Redesigning a helical minibinder against a carrier domain

The target was a carrier domain-containing protein from an Acidiferrobacteraceae bacterium, possibly a single domain of the full protein.

Target sequence: MDEKSVQIQLLNILKPKLELFNKDPGEVALDESLMELGILDSMSFLEFIVSLEEIFQTELDLSELEPSEFSTIQKLSKLIIQSRNGS

Its site spanned helices and loops, mixing nonpolar side chains with serines and many acidic residues. The binder began as a 94-residue design for which no bound position could be reliably predicted.

Starting sequence: DDDDDDDDAEEILRIIRRIWRSLLKKLLKIRREVAKLRRALRRRRRRGDDDDDDEELERALRRLMRTAEEAEPEMAVFDILLTALEREIRRRRQ

Backbone model:
């Protein structure tokens, strides 16, 4: 599983939210905070996390991370790959 | 440890991040448990189990969802505070 493939899947999960805000998936910078973009608030971010965990069949350990370490597509994709490799 | 104005703002940010992270982890645990209970209810219905245990599971599910709903406004406030404070600290460093 490569990082680009995971990033594409994350954008697909976000697609309903992006459509609600009239944004294309290509308009989302991979290193930009999803919450600062206004696409997600904290509650919809939690829903996004649970959704990606179900799709990728893993549970992310966020206990030691600062918010900035898991708030972008780029950082989430790395966490997902690390979590799956540890299983 | 820098003891000037940067220390004050960064200390406040660290405290707020810790609280926000604690709330996020609590809510994430609750939502994971909700998912588990929903799967358990679907399995019981598929087996034809229709007893008091199903009603007990549904009550547990409603309690967890209510607990999450009570914490969600607090999370939203910290979300706004974190976003504003992080932007301000970043602005000051430039």

All structures and outcomes here were computed by a structure prediction model rather than measured, and may not reflect real binding. Each step made substitutions in the running best, the most favorable binder up to that point.

Step 1. R31Y was evaluated, and this binder was predicted to bind more strongly than the starting design. A defined complex emerged, with Y31 on the binder's first helix lying against target M43, L46 and E47. An aromatic ring probably covered this largely nonpolar patch better than arginine could. R31Y was carried forward.

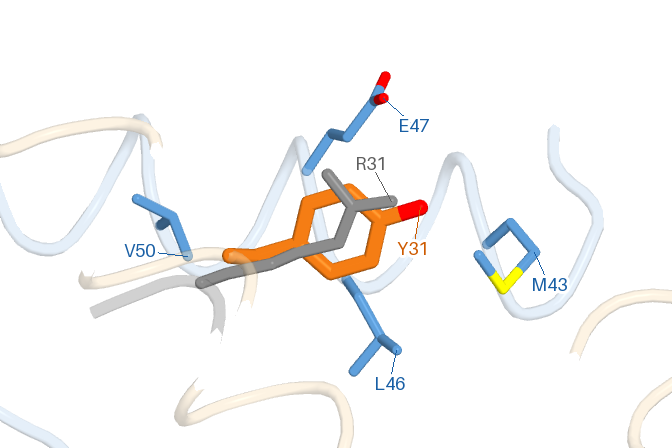
R31Y is shown with the old side chain in gray, the new one in orange, and target M43, L46, E47 and V50 in blue. These views use one predicted model apiece and draw its polar contacts as dashes; some don't hold up in repeat predictions, and the text doesn't count them.

Step 2. The L24I+D79L variant seemed, in the prediction, to bind less strongly than the running best. Binder L24 had rested on target L46 and F70, while D79, on the second helix, had hydrogen-bonded to target S42. The variant had no reliable placement. Leucine cannot make that side-chain bond, and isoleucine branches closer to the backbone, so either change could have contributed.

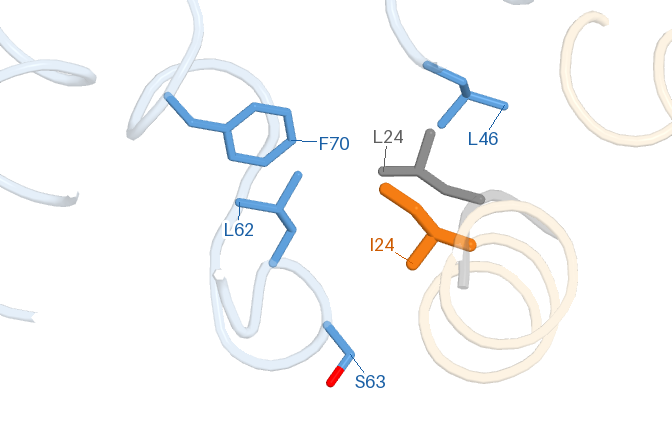
L24I is shown with target L46, L62, S63 and F70.

Step 3. A68L, set against the running best, was predicted to be much weaker. A68, on the binder's second helix, had only grazed target M43, and with leucine the binding arrangement became uncertain. The larger side chain may not have been accommodated in this particular design, though so light a contact explained little.

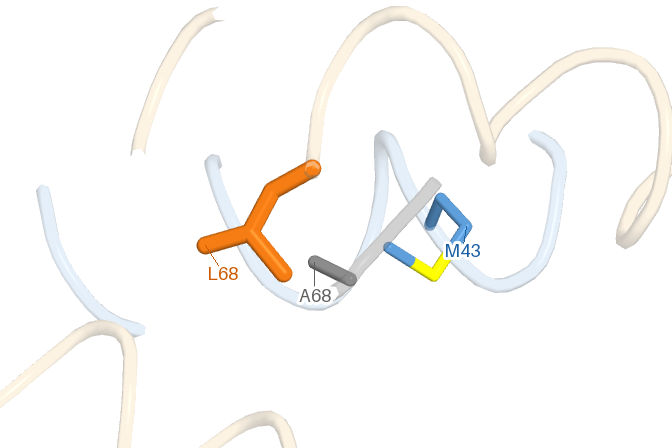
A68L is shown with target M43.

Step 4. K25R+E69Q+E72Q was likely a large setback, according to the prediction. Binder K25 had leaned on target S63, E72 had brushed target M43, and E69 had lacked a steady partner. Although removing negative charge might seem suited to an acidic target, no dependable complex resulted. The contacts did not reveal why.

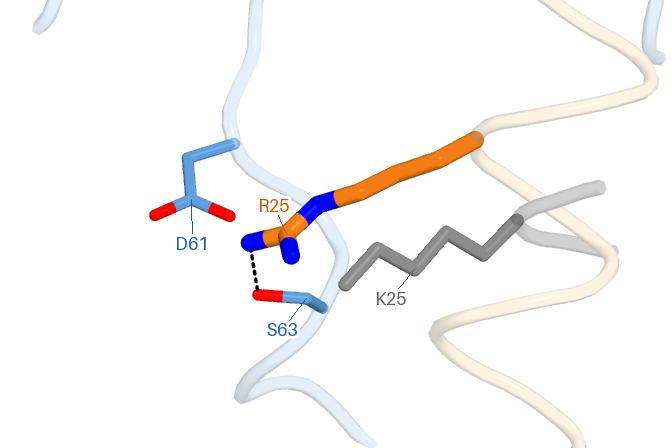
K25R is shown with target D61 and S63.

Step 5. E72K+D79L was evaluated, and this binder was predicted to bind far more weakly than the running best. Its position on the target was unresolved. The substitutions reversed a charge beside target M43 and again removed the aspartate that bonded to target S42. Losing that bond was a plausible cause, but D79L was never tested alone.

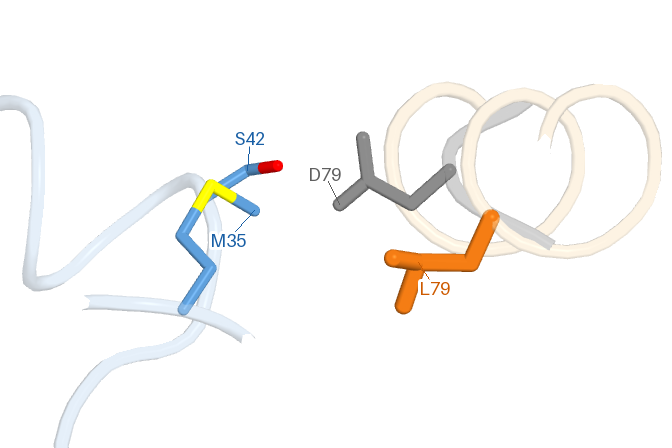
D79L is shown with target M35 and S42, the variant overlaid on the earlier design's pose.

Step 6. The M65I variant seemed, as modelled, to bind less strongly than the running best. M65, on the binder's second helix, had made no consistent contact with the target, yet the variant could not be placed reliably. The contacts offered no explanation, although isoleucine's lower preference for helices might have mattered.

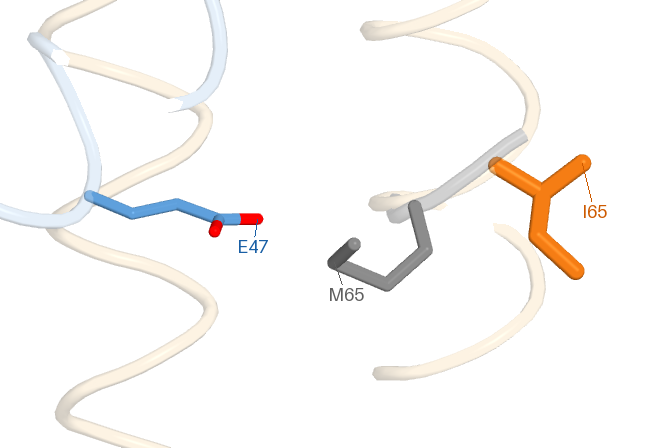
M65I is shown with target E47, the variant overlaid on the earlier design's pose.

Step 7. S22A+A68L, compared with the running best, was computed to be much weaker. Binder S22 had no regular target partner, and A68 had only skimmed target M43. Alanine generally favors a helix more than serine does, but adding it did not rescue A68L, and the complex was again ill defined.

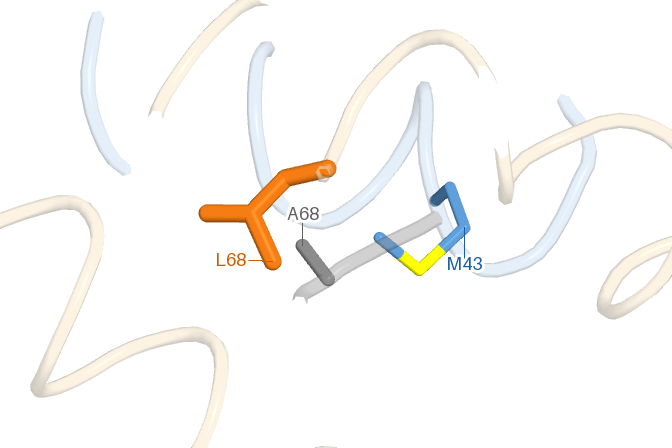
A68L is shown beside target M43.

Step 8. L28F+A35R+A68I was predicted to be a large setback. Binder L28 had nestled among target L46, I49 and L62, while A35 had lightly touched target V50 and E54, and A68 target M43. All three side chains grew, and no clear binding arrangement remained. Crowding was a reasonable inference, though it could not be assigned to one position.

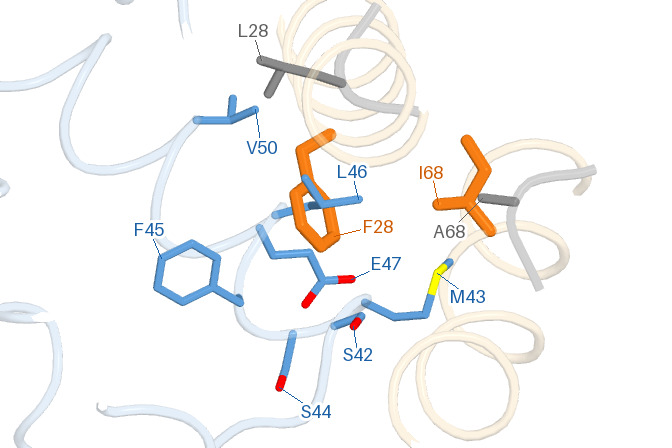
L28F and A68I are shown with target S42, M43, F45, L46, E47 and V50, the variant overlaid on the earlier design's pose.

Step 9. A35L+E69I+M75N was evaluated, and this binder was expected to bind more weakly than the running best. Binder M75 had lain against target S42, A35 had just reached target V50 and E54, and E69 had made no lasting contact. The variant's placement was uncertain, perhaps because the shorter, polar asparagine lost packing or because leucine crowded position 35.

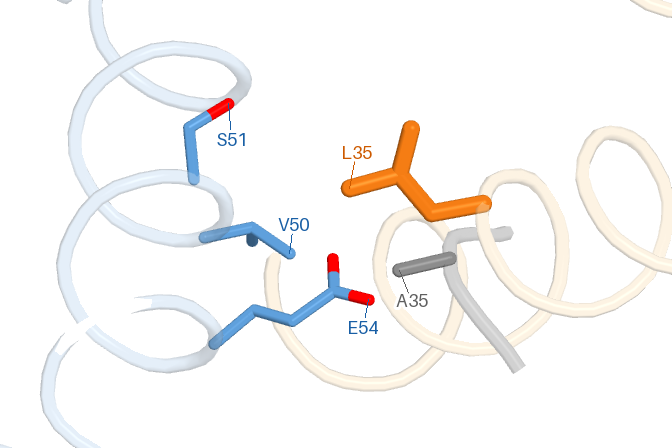
A35L is shown with target V50, S51 and E54.

Step 10. The L28N variant seemed, in the model, to bind far less strongly than the running best. The binder's leucine had fitted against target L46, I49 and L62, and without it no convincing complex appeared. Burying an amide among hydrocarbon side chains sacrifices hydrogen bonds to water, so this single substitution suggested that position 28 needed a nonpolar residue.

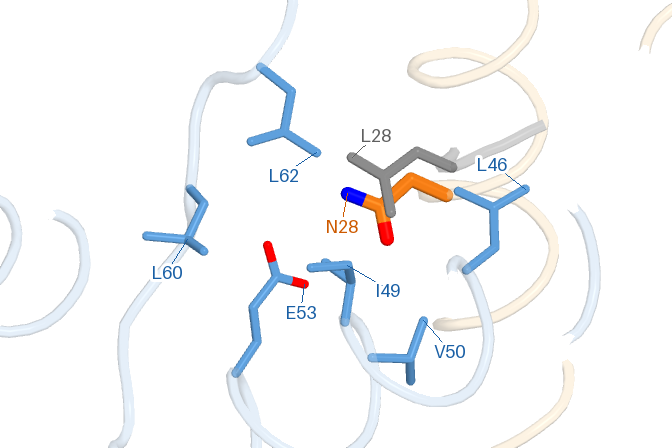
L28N is shown with target L46, I49, V50, E53, L60 and L62.

Step 11. R21D, set against the running best, was predicted to be much weaker. R21, on the binder's first helix, had formed a salt bridge with target E66, whereas the variant had no settled position. Aspartate presumably replaced attraction with repulsion beside this acidic loop.

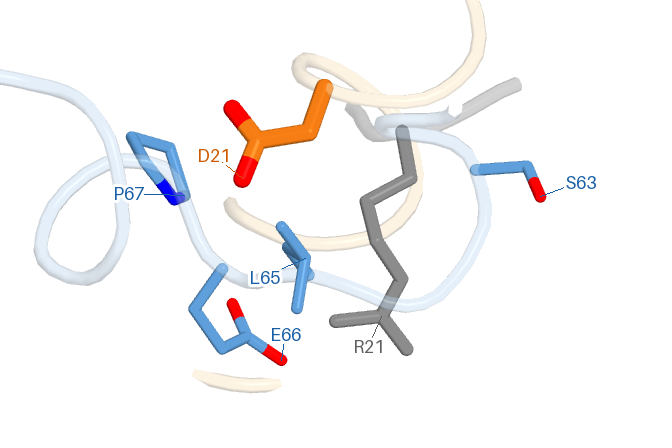
R21D is shown with target S63, L65, E66 and P67.

Step 12. R39K+A68L+F78L was likely a setback, as modelled. Binder R39 had formed a salt bridge with target E54, A68 had grazed target M43, and F78 had no stable contact. The bound arrangement became unreliable. Lysine preserved the charge, and A68L alone had already hurt this design, so the effects of the other two substitutions remained unknown.

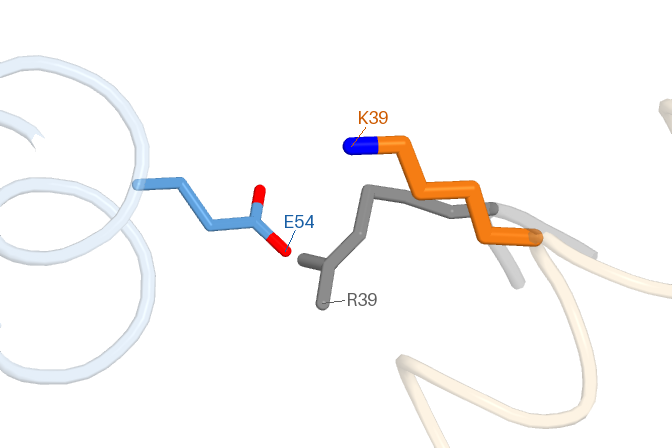
R39K is shown with target E54.

Step 13. E69H+E72M was evaluated, and this binder was predicted to bind far more weakly than the running best. Of these second-helix glutamates, E72 had brushed target M43 and E69 had no steady partner, yet replacing them left the complex unresolved. Direct contacts did not account for so large a loss.

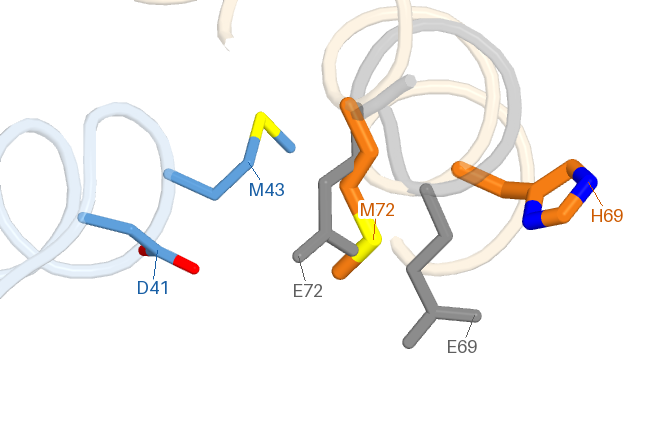
E72M and E69H are shown with target D41 and M43, the variant overlaid on the earlier design's pose.

Step 14. The L24M+F78L variant seemed, in the prediction, to bind more strongly than the running best. Binder L24 had touched target L46 and F70, whereas M24 retained only L46. Position 78 made no consistent contact before or after. Flexible methionine may have eased the fit, or L78 may have altered the binder's own packing. Both substitutions were carried forward.

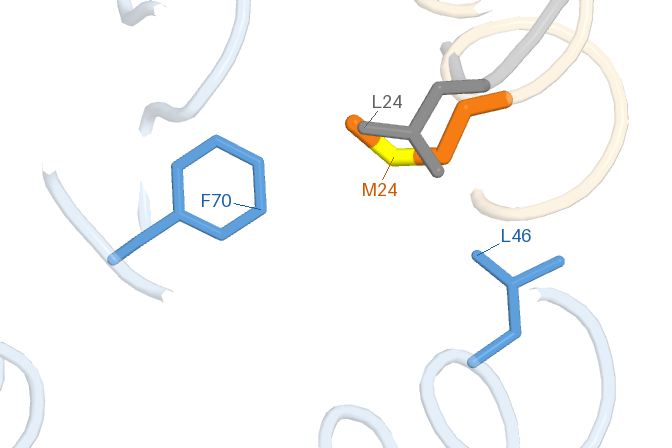
L24M is shown with target L46 and F70.

Step 15. I30V, compared with the running best, was predicted to be about equivalent. Neither side chain at this first-helix position engaged the target steadily, which probably explained why trimming a carbon mattered little. The substitution was not retained.

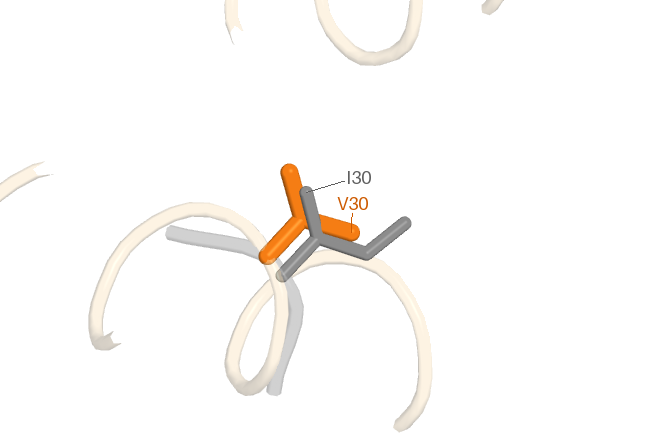
I30V is shown with no target residue near enough to be drawn.

Step 16. W20E was computed to be a large setback. Binder W20 had hydrogen-bonded to target S42 and rested against target P67, and the variant could not be positioned with confidence. Glutamate offered neither the broad ring nor its hydrogen-bond donor, and its charge was probably unwelcome on an acidic target.

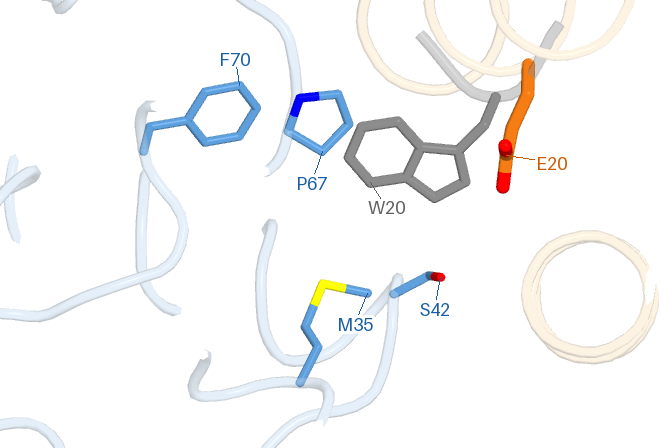
W20E is shown with target M35, S42, P67 and F70.

Step 17. R32K+R39M+E86I was evaluated, and this binder was expected to bind far more weakly than the running best. Binder R32 had made a salt bridge with target E53, packed against E59 and hydrogen-bonded to the L60 backbone. Binder R39 had paired with target E54, while E86 had no regular partner. No reliable complex remained, perhaps because lysine could not reproduce arginine's network and methionine could not form a salt bridge.

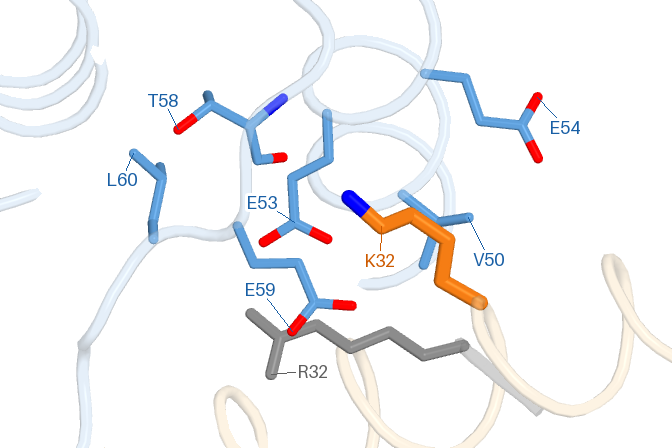
R32K is shown with target V50, E53, E54, T58, E59 and L60, the variant overlaid on the earlier design's pose.

Step 18. The K25M+A68L+E86Q variant seemed, as modelled, to bind far more strongly than the running best. Binder K25 had leaned on target S63, but M25 met the nonpolar L62. Binder L68 packed against target M43, where A68 had by then no steady contact. Position 86 still had no partner, and binder R21 gained a hydrogen bond to the target's S63 backbone. Broader hydrophobic packing probably helped, though no substitution was isolated. Given step 3, the effect of A68L apparently depended on its companions or on L24M+F78L. All three substitutions were carried forward.

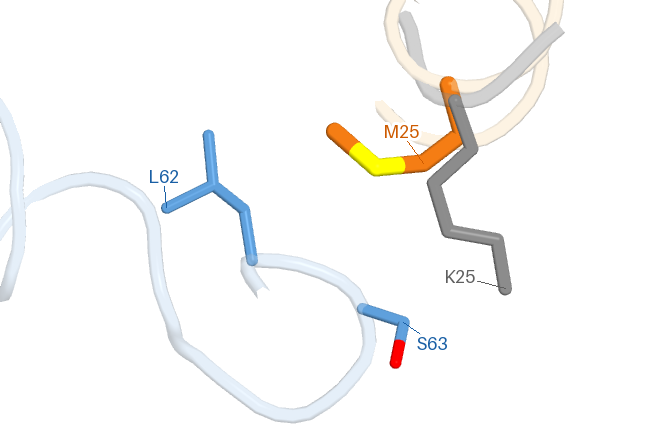
K25M is shown with target L62 and S63.

Step 19. R17E+M65Q+E72R, set against the running best, was predicted to be much weaker. Binder R17 and M65 had lacked stable contacts, and E72 had only skimmed target M43, so the contacts did not explain the variant's uncertain placement. Two charge reversals may have disturbed longer-range electrostatics or the binder's fold.

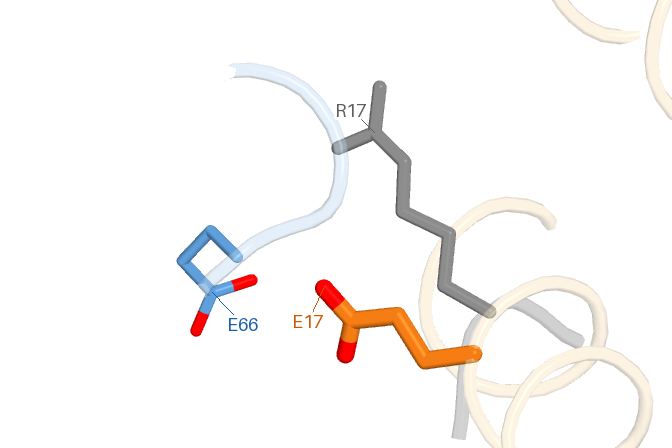
R17E is shown with target E66, the variant overlaid on the earlier design's pose.

The best design overall came from step 18 and carried L24M+K25M+R31Y+A68L+F78L+E86Q. It was predicted to bind far better than the start, with a confidently modelled interface.

Final sequence: DDDDDDDDAEEILRIIRRIWRSLMMKLLKIYREVAKLRRALRRRRRRGDDDDDDEELERALRRLMRTLEEAEPEMAVLDILLTALQREIRRRRQ

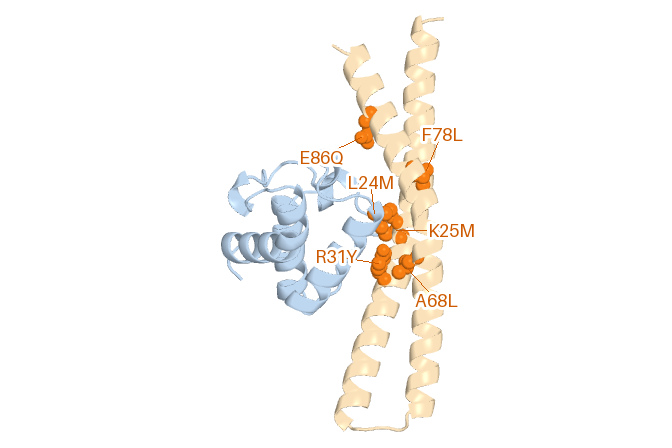
The final complex is shown with the target in pale blue, the binder in pale orange, and side chains that differ from the start as orange spheres.

The predictions favored a binder that covered the target's nonpolar center with hydrophobic side chains. Binder M24, L27, L28 and the aromatic Y31 gathered around target L46, M25 reached target L62, and L68 and M75 lay against target M43. Binder W20 supplied a broad ring for target M35 and P67, and both W20 and D79 hydrogen-bonded to target S42, although D79 also sat near the like-charged target D41. Around this center, the favored design met acids with arginines: binder R21, R32, R39 and R90 paired with target E66, E53, E54 and E36, respectively.

The predictions most clearly disfavored acidic residues at binder positions 20 and 21 and a polar residue at 28. Variants that replaced M65, E69 or E72 also fared worse despite little direct contact, as did combinations that enlarged A35 or replaced R32, R39, M75 or D79. Leucine at 68 appeared in a favored design only alongside other changes, so extra bulk there was best judged together with the surrounding interface.